Designing a nanobody against a RelE/ParE family toxin

How can a binder cover nonpolar side chains while also satisfying the charges and backbone groups among them? That is the problem posed by this site on a type II toxin-antitoxin system RelE/ParE family toxin from Actinomycetota, where helices, strands and loops mix greasy and acidic residues. All structures and outcomes here are computed, reflecting a model's judgment of each predicted interface rather than a measurement.

Target sequence: MNPTDVELHDEIEAWLSRLGQRDWDRVAVIIDRLATSGAAVRMPLSRSLGDGLFELRFTLRQTARRITYRFTKDGRIVLLTTFRKQRGNERHEVARAKRVAAQCAIEYP

Starting nanobody: AVQLQASGGGFVQPGGSLRLSCAASGFLVDLWTMGWFRQAPGKEREFVSSITGFGGSTNYADSVKGRFTISRDNSKNTVYLQMNSLRAEDTATYYCAKARTLLDLVNFGYWGQGTQVTVSS

Folding the sequences together gives this model.
Amino acid sequence: MNPTDVELHDEIEAWLSRLGQRDWDRVAVIIDRLATSGAAVRMPLSRSLGDGLFELRFTLRQTARRITYRFTKDGRIVLLTTFRKQRGNERHEVARAKRVAAQCAIEYP
Amino acid sequence: AVQLQASGGGFVQPGGSLRLSCAASGFLVDLWTMGWFRQAPGKEREFVSSITGFGGSTNYADSVKGRFTISRDNSKNTVYLQMNSLRAEDTATYYCAKARTLLDLVNFGYWGQGTQVTVSS
């Protein structure tokens, strides 16, 4: 019954700190759902991006939002990057998330 | 790395006051539910107080209501427990803890080193 430990990369921490109360509440529910489900979370909430990278998928203020994340070897969840889904931006954002994930994995295998 | 450093414990006579501090690094205290727990020798660790992330809602064990106040100073990334009207039964090692997830009010996944509070005449 214990949820998976969640850690926030700098980008996510900064982003959450800028949210107003209503947005924060919405995002926190989504993150806690991921933590409760762990590796069992599936579409439509989560999608694999390959190489151990995943993305949370949800709507915030009627805009599609993504948060990328990975699992550490000891089973913690690290949230890495976030972006609004826009026409044509996903490939760039996924590539960026993979770079951040690779750096994160060096520091926190 | 997440680190929590509890301090401010000591010896105090009944009726006295102490303020405990929990300095955090590796995360922002204002995003998480933070809690104080205590454990006396031979007893299980028990909940004392918590403060939620963002909205700052507080909660207290019945045994400390009206005497203890939890607060935080986000500029110092520190959580406090002001303990007034201390009693012998408040004697314990006090621990601060961080919740496992952003909305969790029950499951605390990281614990600081404790600080000893001793209330005796």

Numbering is sequential along each chain, not by an antibody scheme. Residues belong to the nanobody unless marked as the target's, and CDR1, CDR2 and CDR3 are its binding loops. Each candidate is made from, and compared with, the best design so far.

What does L28I do in CDR1?

Result: It is predicted to be neutral and is not kept. Like leucine, isoleucine rests against target E13 and hydrogen bonds to it through the backbone, so the side chain's branching seems to matter little.

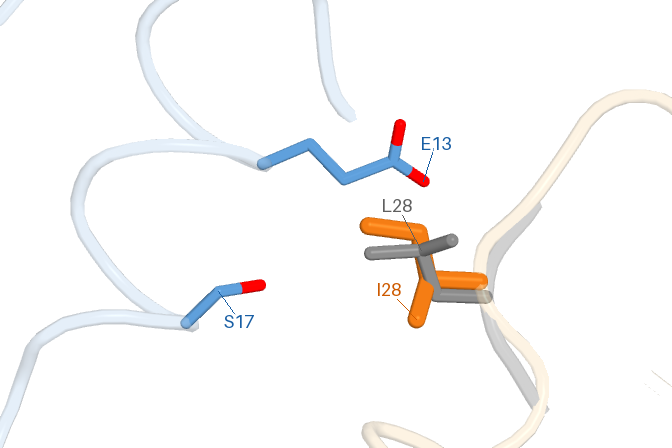
L28I near target E13 and S17, with the old side chain gray, the new one orange and target residues blue. Throughout, dashed lines are the polar contacts of just the one model drawn; the discussion ignores those that don't recur across predictions.

How does F27W, a larger aromatic in CDR1, fare?

Result: It is computed to be unfavorable and is dropped. Either ring only grazes target E13, so the contacts do not explain the loss.

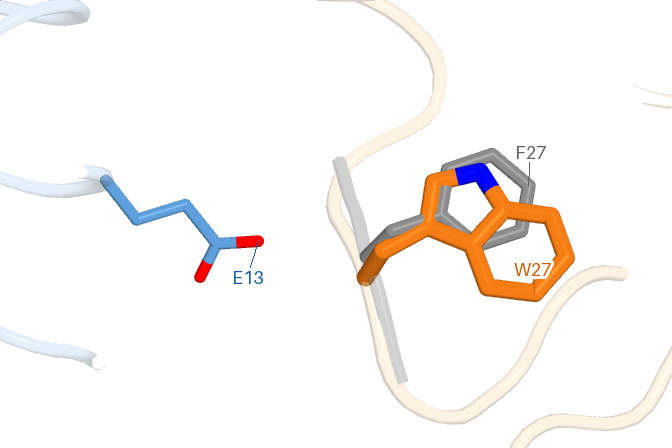
F27W beside target E13.

What happens when K98T removes a positive charge from CDR3?

Result: The mutation is predicted to be very harmful and is discarded. K98 hardly meets target V6, yet with threonine the nanobody cannot be placed reliably. The lysine may support the loop's shape.

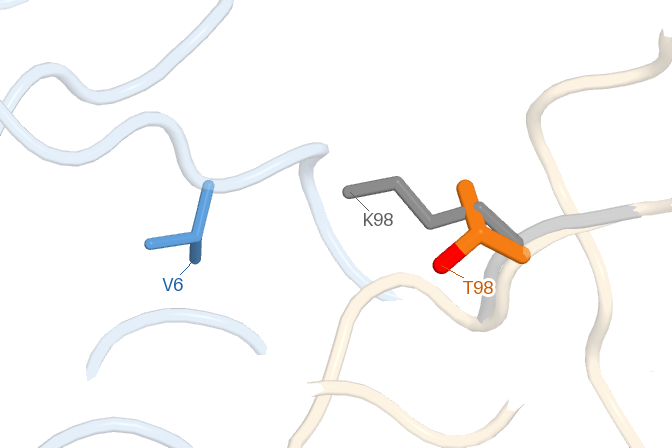
K98T laid onto the earlier design's pose, near target V6.

How do T101R and N107T act together in CDR3?

Result: The pair is predicted to be deleterious, and neither is kept. R101 still lies against target P3 and A35, but hydrogen bonds to target T36 instead of target D32. Positions 107 and 100 both lose contact with target P3. Either mutation could be responsible.

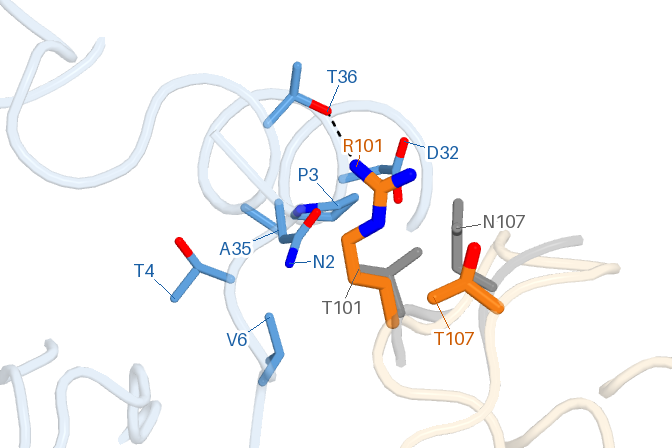
T101R and N107T with target P3, D32, A35 and T36.

What follows when W32L in CDR1 and F54N in CDR2 replace two aromatics?

Result: This candidate is predicted to be harmless but is not adopted. Position 32 lets go of target V6 and L8, while position 54 keeps target W24 and loses target G20 and Q21. L28 also loses its hydrogen bond. New contacts may compensate: L31 reaches target L8, T101 settles against target D32, and the G55 backbone bonds to target Q21.

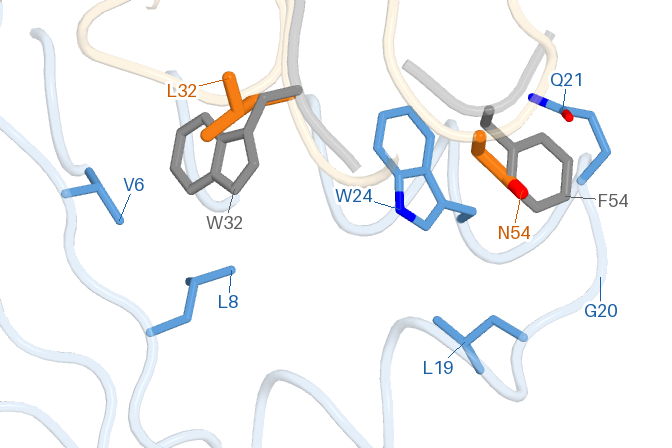
W32L and F54N with target V6, L8, Q21 and W24.

What is the effect of L31S in CDR1?

Result: It is computed to be strongly unfavorable, so leucine stays. L31 nestles against E13 and L16 on a target helix, and the serine variant has no dependable placement. A small polar group probably cannot fill this nonpolar contact.

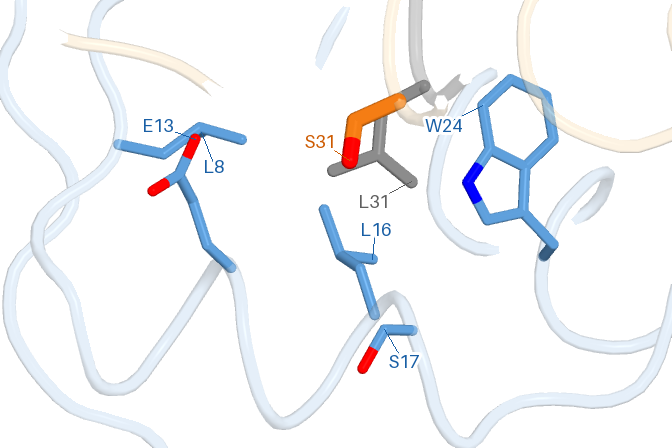
L31S with target L8, E13 and L16.

How does CDR3 respond to R100D with L102I?

Result: The combination is predicted to be highly deleterious and is rejected. R100 normally touches target P3, forms a salt bridge with target D5 and pairs backbones with target V6. L102 fits against target W24, A28 and I31, its backbone bonding to target D32. The variant yields no convincing complex. Aspartate may repel target D5, and isoleucine may fit the helix poorly, but these effects are not separated.

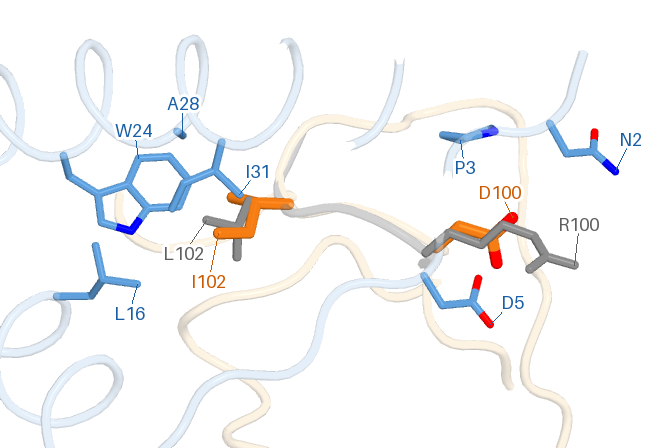
R100D and L102I with target D5, W24, A28 and I31.

What if W32L is paired with G109H in CDR3?

Result: Together they are predicted to be very harmful, and both are dropped. G109 only brushes target D5, yet the variant's position on the target becomes uncertain. Because W32L is tolerated alongside F54N, suspicion falls on G109H, though it is not tested alone.

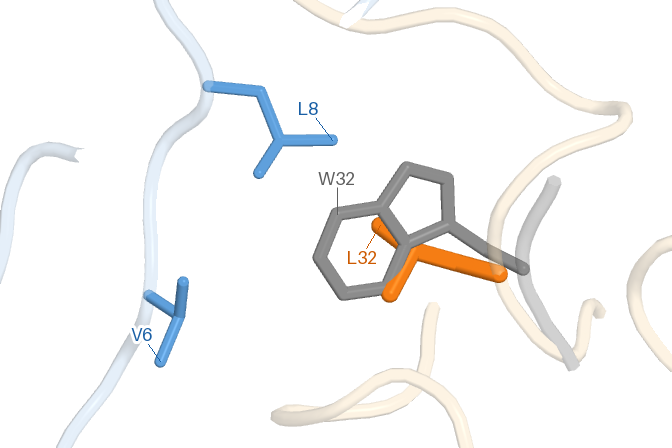
W32L with target V6 and L8.

What does L103M, a more flexible side chain in CDR3, change?

Result: The swap is predicted to be neutral, and leucine remains. Methionine loses target W24 but preserves packing with target A28, V29 and D32 and the backbone hydrogen bond to the last, which apparently suffices.

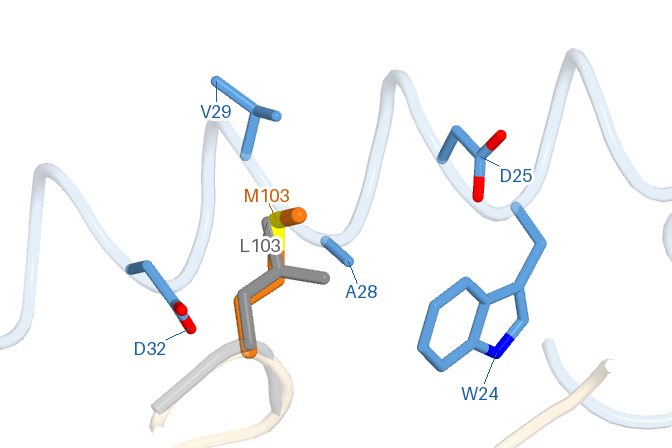
L103M with target W24, A28, V29 and D32.

How does F54R, a charge in place of a CDR2 ring, fare?

Result: It is predicted to be beneficial, making this the best design so far. Phenylalanine lies against target G20, Q21 and W24. Arginine keeps target W24 and adds hydrogen bonds to the backbone of target L16 and L19. Carbonyls near a helix end suit its positive tip, which plausibly outweighs losing the L28 bond to target E13 and the L102 contact with target W24.

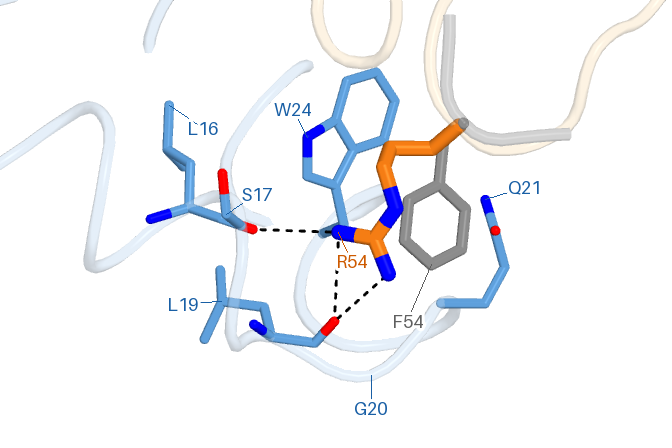
F54R with target L16, L19, Q21 and W24.

With R54 in place, what do W32H in CDR1 and G55D in CDR2 do?

Result: The pair is computed to be favorable, and both carry forward. H32 retains target L8 but not target V6. D55 leans on target Q21, which glycine scarcely reaches, and makes a backbone hydrogen bond to it. R54 gains contact with target Q21 but loses its bond to target L16, L28 regains its bond, and T101 packs against target D32. Closer engagement of target Q21 may help, but neither mutation can be credited alone.

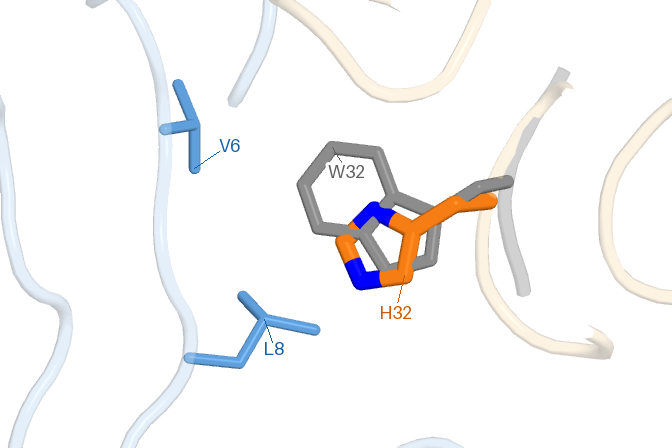
W32H with target V6 and L8.

What comes of D30I, which makes a CDR1 position nonpolar?

Result: It is predicted to be severely deleterious and is not retained. Neither residue has a lasting target contact, but D55 loses its hold on target Q21 and L28 its bond to target E13. The effect looks indirect, perhaps through the shape of CDR1.

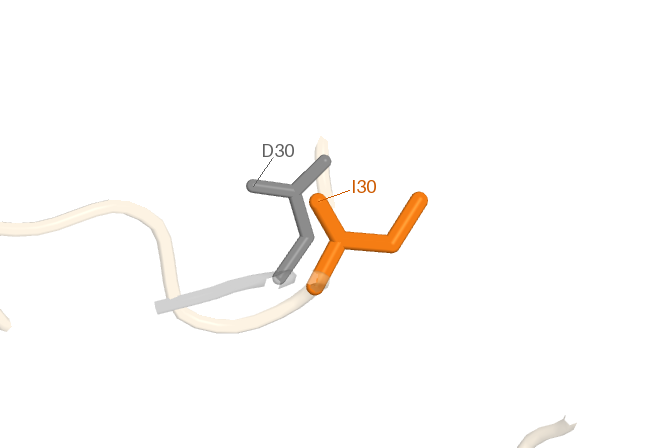
D30I, with no target residue close enough to be drawn.

How does Y110D in CDR3 turn out?

Result: This mutation is predicted to be helpful and joins the best design so far. Tyrosine rests on target D5 and hydrogen bonds to target E7, whereas aspartate forms a salt bridge with target R76. That attraction seems to outweigh two new like-charge approaches, D110 to target D5 and K98 to target R76.

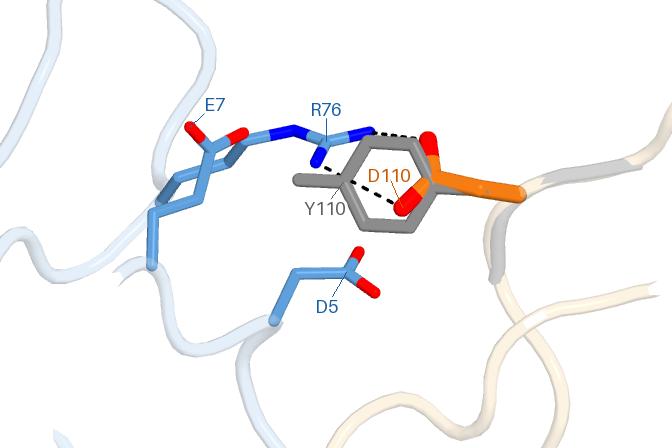
Y110D with target D5, E7 and R76.

What about D55K in CDR2 together with N107H in CDR3?

Result: The candidate is predicted to be neutral and is set aside. K55 still lies against target Q21 and makes a backbone hydrogen bond there, suggesting that this contact needs no negative charge. H107 keeps target P3 and adds target N2. Elsewhere R54 and D104 gain hydrogen bonds while L28 loses one, so extra contacts need not improve a design.

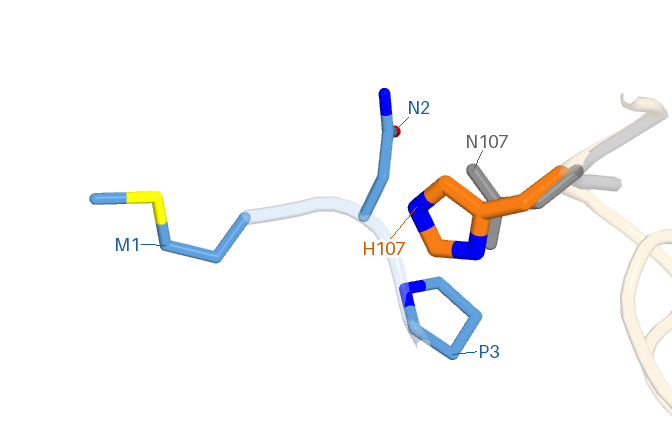
N107H with target M1, N2 and P3.

What happens when G109Q adds a side chain in CDR3?

Result: It is computed to be highly unfavorable, so glycine stays. Glutamine gains packing with target D5, but R100 loses contact with target N2 and L28 its bond to target E13. The loop may need glycine's small size or backbone freedom, which would also fit the G109H candidate.

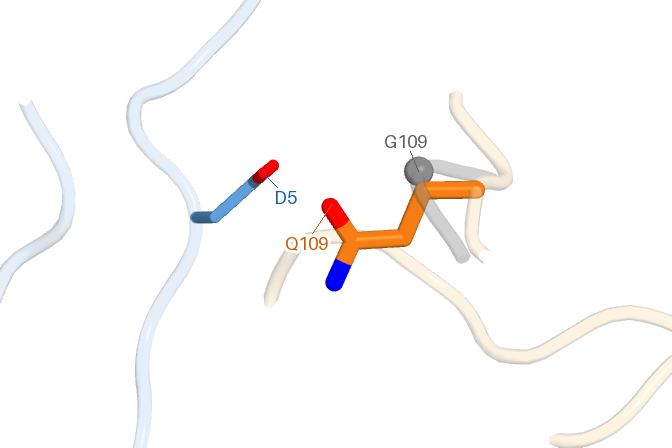
G109Q beside target D5.

And what does R54G do in CDR2?

Result: It is predicted to be harmful, and arginine is retained. In the best design so far, R54 bonds to the backbone of target S17 and L19 and lies against target Q21 and W24. Glycine merely skims the latter two, and L28 loses its hydrogen bond. Arginine's reach and hydrogen bonding are probably what is missed.

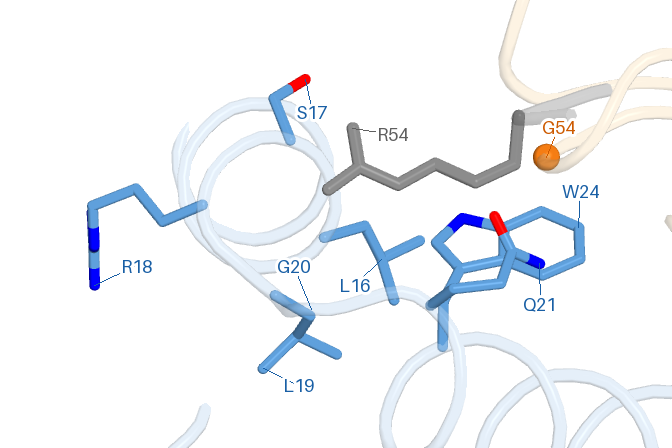
R54G with target S17, L19, Q21 and W24.

The best design overall carries W32H, F54R, G55D and Y110D. It is predicted to bind far better than the start, with a confidently modelled interface.

Final sequence: AVQLQASGGGFVQPGGSLRLSCAASGFLVDLHTMGWFRQAPGKEREFVSSITGRDGSTNYADSVKGRFTISRDNSKNTVYLQMNSLRAEDTATYYCAKARTLLDLVNFGDWGQGTQVTVSS

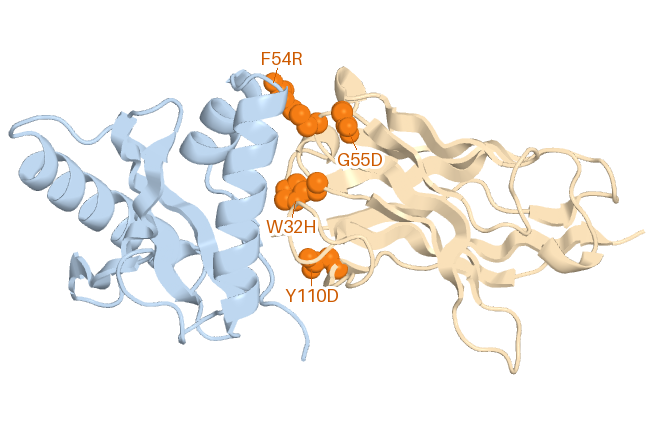
The final complex, with the target pale blue, the nanobody pale orange and side chains that differ from the start as orange spheres.

The predictions favor a nonpolar core: leucine at 31 against target L8, E13 and L16, and aliphatic side chains at 102 and 103 along the helix bearing target A28, with methionine tolerated at 103. Positions 101 to 103 hydrogen bond to target D32, and R100 pairs with target D5. Around this core, they favor arginine at 54 to reach the target's backbone and aspartate at 110 to meet target R76. Histidine at 32 and aspartate at 55 are supported as a pair. They disfavor a small polar residue at 31, glycine at 54, and the combinations R100D with L102I and T101R with N107T. They also favor keeping F27, D30, K98 and G109, which make little direct contact but may hold the loops in shape.